# Fitting a minibinder to a HEPN domain

The surface this binder covers is mostly helical, with hydrophobic side chains in the middle and charged and polar ones around the rim. It belongs to a RiboL-PSP-HEPN domain-containing protein from Gammaproteobacteria. The binder has 63 residues, arranged as two helices joined by a loop.

Target sequence: MELDFRRPPVYHFKKRLRRINVIKHISTDIRVNECSKYQYKDAVLNQFYILSMVALWQGHIEYTTKYYLENMLKGEKNSRLLSVVHERKNKIIRQFNTPSAESINTVFKELFNIPKVFKGLSSQGLDNKATKDKLELILDCRHEIAHTAFCTSVELTEEVRLDFKDFIIELAENLEQVLVKEFSG

Starting binder: MKITKAEREYRRESAEELLEFANEEKKHILRQSGDITPEQIREFNKFMQVVEELLRAELKKLS

Folding the sequences together gives this model.
Amino acid sequence: MELDFRRPPVYHFKKRLRRINVIKHISTDIRVNECSKYQYKDAVLNQFYILSMVALWQGHIEYTTKYYLENMLKGEKNSRLLSVVHERKNKIIRQFNTPSAESINTVFKELFNIPKVFKGLSSQGLDNKATKDKLELILDCRHEIAHTAFCTSVELTEEVRLDFKDFIIELAENLEQVLVKEFSG
Amino acid sequence: MKITKAEREYRRESAEELLEFANEEKKHILRQSGDITPEQIREFNKFMQVVEELLRAELKKLS
């Protein structure tokens, strides 16, 4: 995905996250039309919704690192320095496989020397530990789906899926605030 | 119910993006899970095949 410096990274994340709503349209259509095995197909779609959400969250972290790195390097003319920095970025992104609190902290520490960025991401009404635990629950759901094609950790009702989506949006918004502060001063 | 041309195109692009994602997830499971069994890979592939069928049906409907 190409960088767009006219909009903050969270703008693009929310826009892409809205695209998973097509899953809901498909689910509605198969129920209304009473398609064959619609209950099974709906369960499949609910789980794919979680996979998609986690993938977009991971992609948002990757986009955000590229966004702030390129903005920080704007005007830099030393080609050897640029090569070293871009090589380090590529290595860090290549090793970023799971968008966990620990992995996110590592990315921003290693690339920008920002310690423990996740401390600034606490969800409304949750302390930082509870926020980390909720993200881990979502990632455990993704892991379970990837291994067994079925999530048993949580019943993936519409209410739960929307709650997870709102939580991930809030994390992305809080990350934006942390990074704007870090890079403004 | 009738949807606008803009909404139709948005849904088409969304379904195409999700199909691309589904293909990437199949590749990801092979790279990330050293402990995953051949049976688990088959079950995940069956799961994703259903996803792909539903997304392709949506694309056909939107064409």

Every structure and outcome here comes from a computer prediction, and none from an experiment. Each candidate is built from, and compared with, the best design so far, called the working design. Residues belong to the binder unless marked as the target's.

## Helix 2 and the start of helix 1

Tighter or looser binding after R11Y, L54W and E58F? Much looser, by prediction. Y11 adds a hydrogen bond to target H25, F58 lies against target V22, H25 and I26, and W54 adds target V44 to leucine's contacts with K41 and L45. V50, however, loses target Y40 and V44. The bulky tryptophan may displace its neighbor, though no substitution is tested alone.

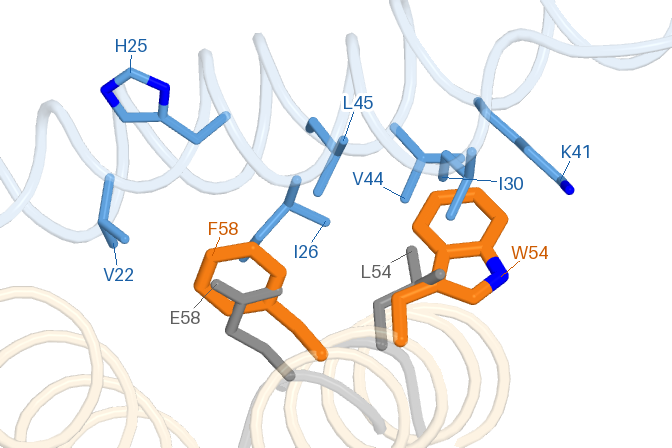
L54W and E58F near target V22, H25, I26, K41, V44 and L45, with old side chains gray, new ones orange and target residues blue. Throughout, dashed lines are the polar contacts of just the one model drawn; the discussion ignores those that don't recur across predictions.

Is the combination R11F, F47M, V50E and L54D an upgrade? No, a large predicted downgrade, and the binder cannot be placed reliably. F47, V50 and L54 originally cover a largely nonpolar strip including target V44, L45 and F48. Acids are costly to bury there, which may explain the result.

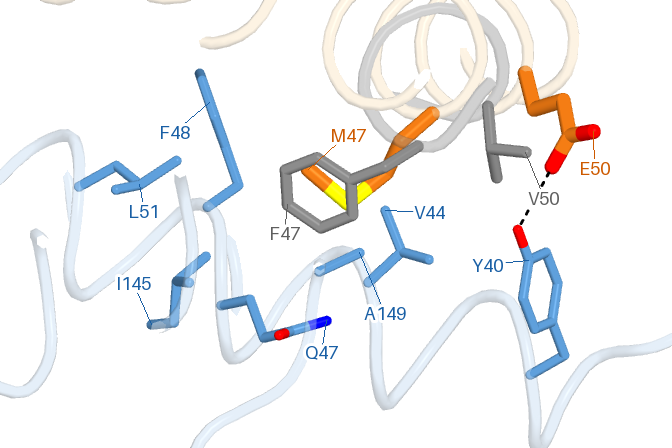
F47M and V50E beside target Y40, V44, Q47, F48 and L51.

## The middle of helix 1 and its neighbors

Do A15T, E25I and K61R make the binder bind better? Yes, predicted binding goes up, and this becomes the working design. Position 25 trades a salt bridge with target R142 for contact with target F48, L51, S52 and A55, a mostly hydrophobic patch that plausibly prefers isoleucine. T15 only grazes the target, R61 exchanges lysine's salt bridge to target D29 for contact with N33, and H28 gains a hydrogen bond to target Q58.

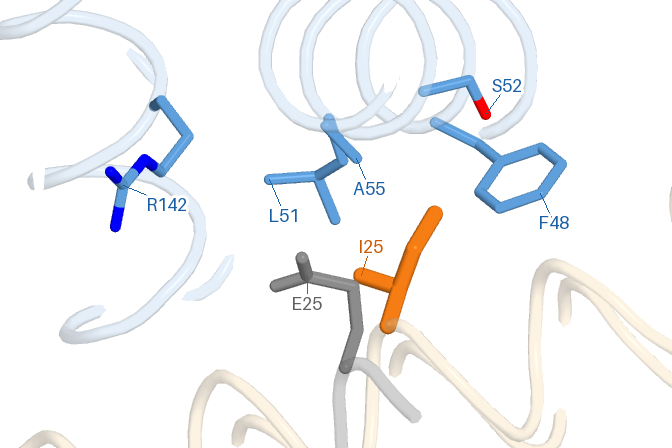
E25I among target F48, L51, S52, A55 and R142.

Does the grip tighten or loosen with E13Y, F21L, Q40E and M48F? Neither, really, in the prediction. L21 keeps target S52 and L56 but gives up A55, and E40 mostly withdraws from target H147. Y13 settles against target R19, and the new phenylalanine at 48 reaches target L51. Gains and losses may cancel.

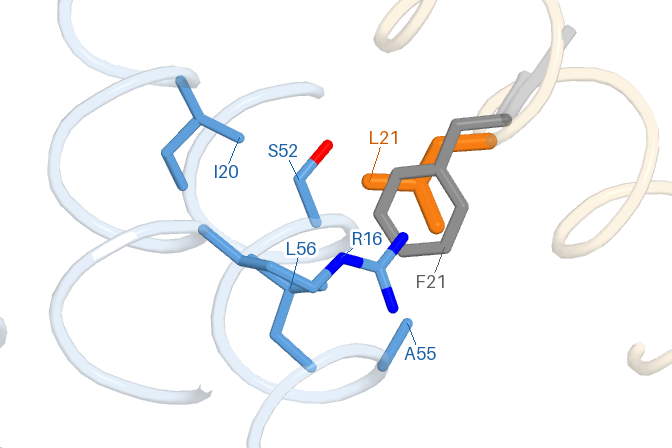
F21L near target S52, A55 and L56.

Do E13R, L18V, I25V and F47Y amount to an upgrade? No, more of a predicted sidegrade. Both valines stay against target F48 while covering less around it, and R13 has no lasting partner. Y47 retains the ring's contacts and adds hydrogen bonds to the backbone of target V44 and F48, perhaps offsetting the smaller side chains.

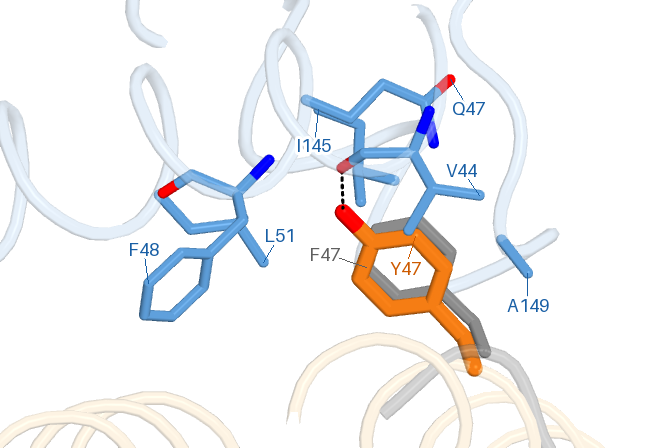
F47Y beside target V44, Q47, F48, I145 and A149.

## The helices flanking target F48

Does binding improve with L18Q, L54R, E58D and R61N? No, it is predicted to be far worse, with no dependable binding position. L18 normally nestles among target I20, V22, I23 and F48, while L54 rests against target K41, V44 and L45. Making both polar probably removes useful hydrophobic contact, and arginine would bring a like charge toward target K41.

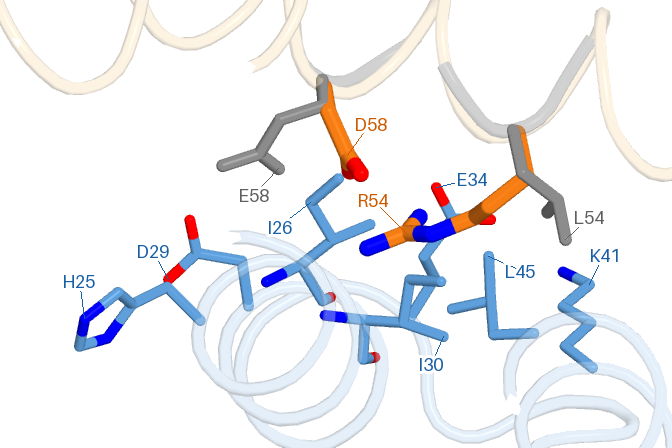
L54R and E58D, laid onto the earlier design's pose, near target I26, D29, K41 and L45.

Tighter or looser after E13L, I25Y and D35I? Looser, the prediction says. Y25 keeps only target L51 from isoleucine's patch, while I29 loses target A146 and H28 loses its hydrogen bond to target Q58. L13 and I35 contribute little contact. Tyrosine may be too large to seat here.

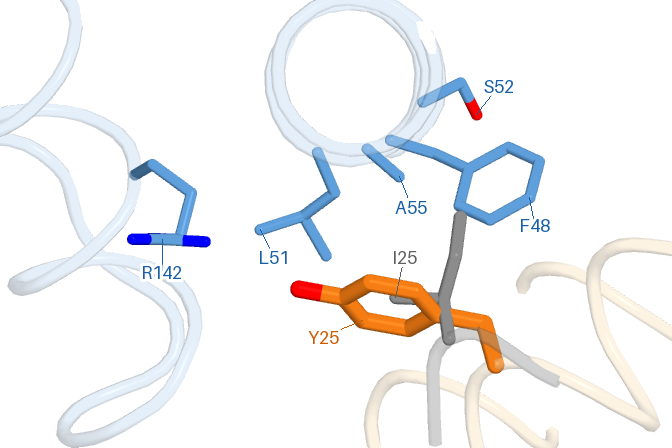
I25Y near target F48, L51, S52 and A55.

Is a candidate with Y10Q, R11K and F47L an upgrade? No, a predicted downgrade. L47 holds target V44 and A149 but no longer reaches Q47 or I145, suggesting that a ring fills this space better. K11 also lacks arginine's hydrogen bond to target H25 and its contact with V22, and Q10 finds no steady partner.

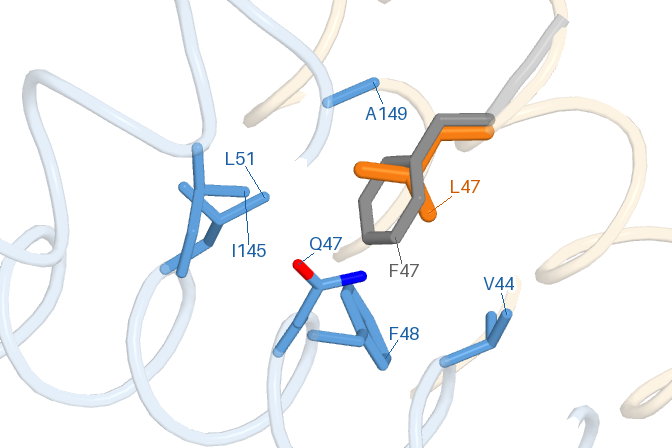
F47L among target V44, Q47, I145 and A149.

Do E13D, L18W and E58Y strengthen binding? No, predicted binding stays about the same. W18 extends to target I26, Y49 and S52, hydrogen bonding to the serine, and Y58 adds target H25. D13 still just skims target R19, and L54 loses target V44. The contacts do not explain why the broader coverage brings no gain.

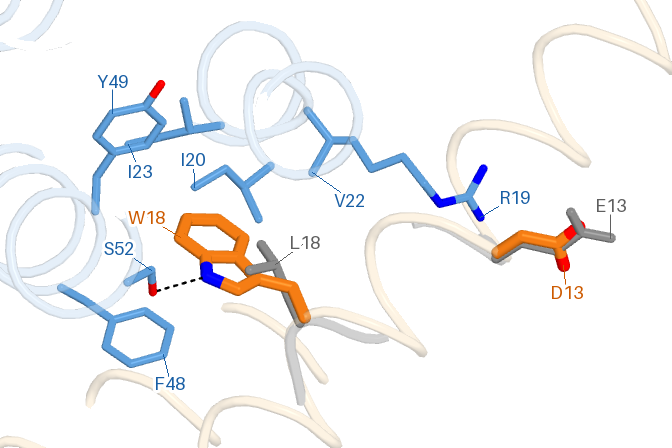
L18W and E13D near target R19, I20, I23, F48, Y49 and S52.

Is the hold tighter or looser with E13P, I29F, F44L and L54V? It is computed to be much looser. F29 gains target L51 and R142, but L44 loses target L51 and nearly leaves A146, V54 loses target V44, and H28 no longer bonds to target Q58. Proline at 13 may also disrupt helix 1, since it cannot donate a backbone hydrogen bond.

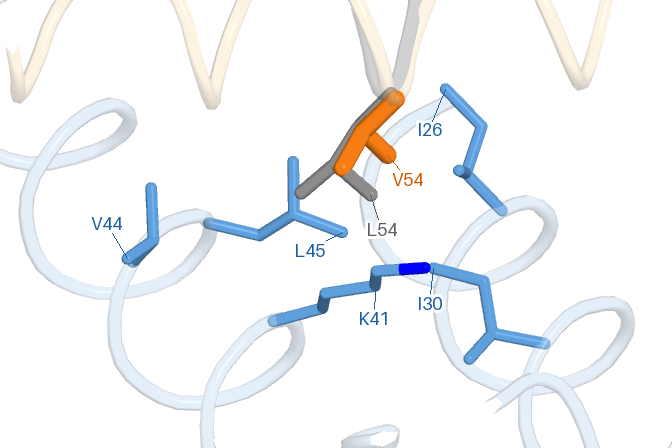
L54V beside target K41, V44 and L45.

## Helix 1, the loop and helix 2

Are I25T, Q32E and R61Y an upgrade? No, a downgrade in the prediction. T25 keeps no steady contact with the target, whereas similarly sized valine stays engaged, so its hydroxyl probably suits this patch poorly. E32 also lacks the amide group that can donate a hydrogen bond to the backbone of target N97, and that bond disappears. Y61 shifts from target N33 to D29.

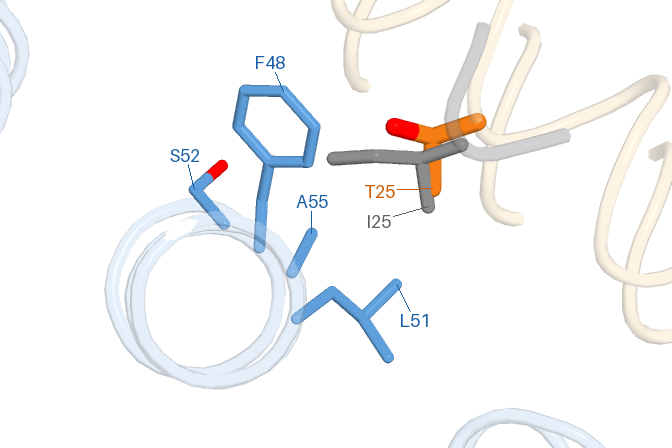
I25T facing target F48, L51, S52 and A55.

Does the binder bind better with E17A, F21H and S33I? No, predicted binding is about the same. A17 gives up a salt bridge to target R19, H21 keeps target S52 and L56 without A55, and I33 in the loop leans on target H147. The exposed salt bridge may be worth little, or the loop contact may compensate.

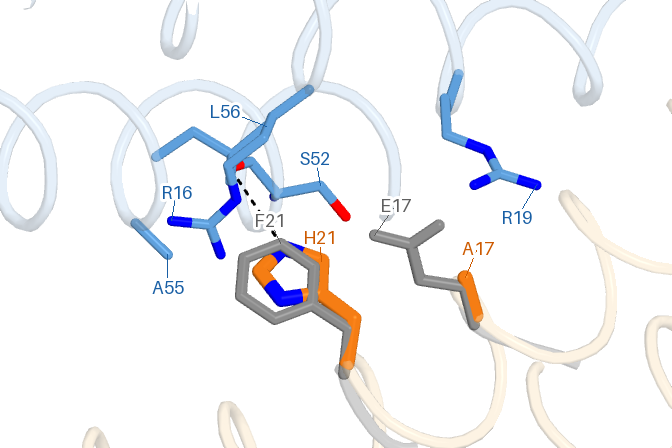
F21H and E17A near target R16, R19, S52, A55 and L56.

Tighter or looser after F21V, H28F, I36M and E58Y? Tighter, by prediction, and this becomes the working design. F28 replaces a hydrogen bond to target Q58 with contact across target A55, Q58 and E62. V21 keeps target S52 and L56, and M36 stays against target H147. Y58 covers target H25, I26 and D29 and removes a negative charge beside that aspartate. Since E58Y also appears in an earlier candidate that makes no headway, it cannot take the credit alone.

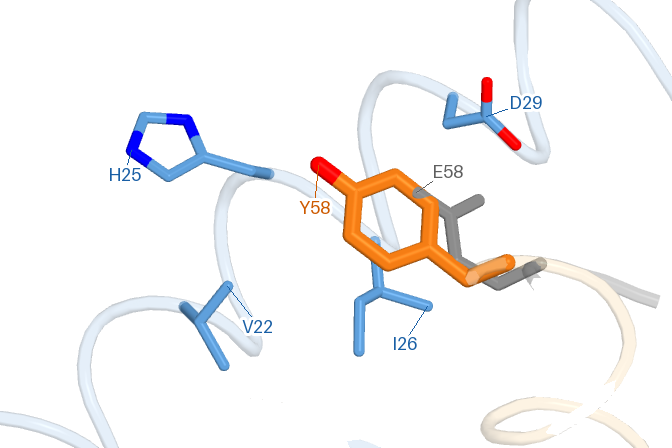
E58Y beside target V22, H25, I26 and D29.

Do E7Q, Y10M, L18N and R61D make an upgrade? No, a predicted downgrade. N18 hydrogen bonds to the backbone of target R19 but loses target V22 and I23, likely a poor trade in a hydrophobic site. D61 forfeits the salt bridge that R61 now makes with target D29. Neither Q7 nor M10 holds the target steadily, and Y58 slips off target H25 and D29.

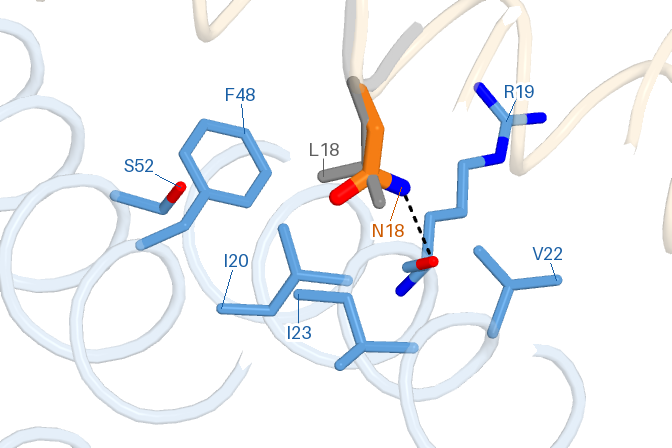
L18N among target R19, I20, V22, I23 and F48.

Do Q32L, M36I, M48F and V51I improve binding? No, the binder is predicted to bind worse. L32 cannot make glutamine's hydrogen bond to the backbone of target N97, I36 leaves target H147, and the phenylalanine at 48 merely brushes target L51. I51 adds target V44 and L45, but I25 loses target F48 and S52 while gaining A55, hinting that the extra bulk shifts the fit.

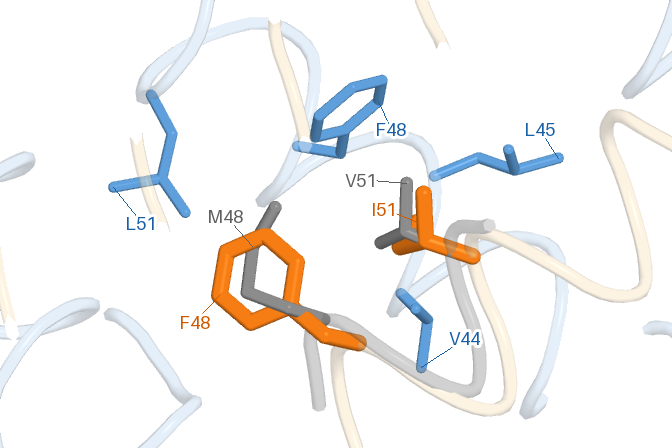
V51I and M48F near target V44, L45, F48 and L51.

## The whole interface

The best design carries A15T, E25I and K61R together with F21V, H28F, I36M and E58Y. It is predicted to bind far better than the start, with a confidently modelled interface.

Final binder: MKITKAEREYRRESTEELLEVANEIKKFILRQSGDMTPEQIREFNKFMQVVEELLRAYLKRLS

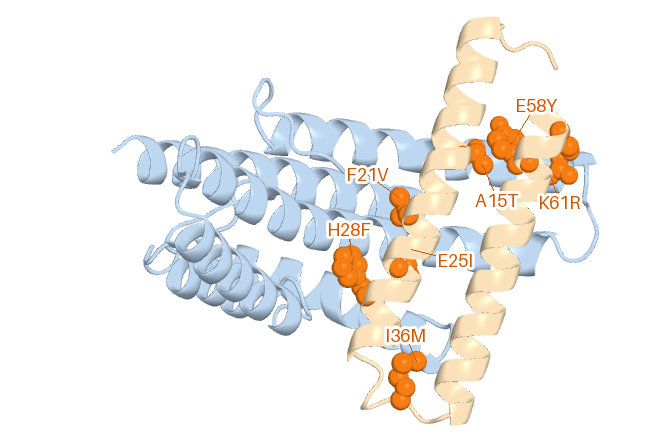
The final complex, with the target pale blue, the binder pale orange and side chains that differ from the start as orange spheres.

Because substitutions arrive in groups, preferences at single positions are inferences. The predictions favor a hydrophobic center around target F48 and L51, with isoleucine or valine at 25, a nonpolar residue at 18 and an aromatic ring at 47. They favor keeping L54 against target K41 and L45, as every candidate replacing it fares far worse. Position 21 accepts varied side chains.

At the rim, the predictions favor the combination containing F28 and Y58, along with R11 beside target H25, Q32 bonded to the backbone of target N97, and R61 near target D29. They disfavor polar replacements at 18, threonine or tyrosine at 25, acids along the nonpolar face of helix 2, and proline within helix 1. Extra bulk and extra contacts do not by themselves ensure better predicted binding.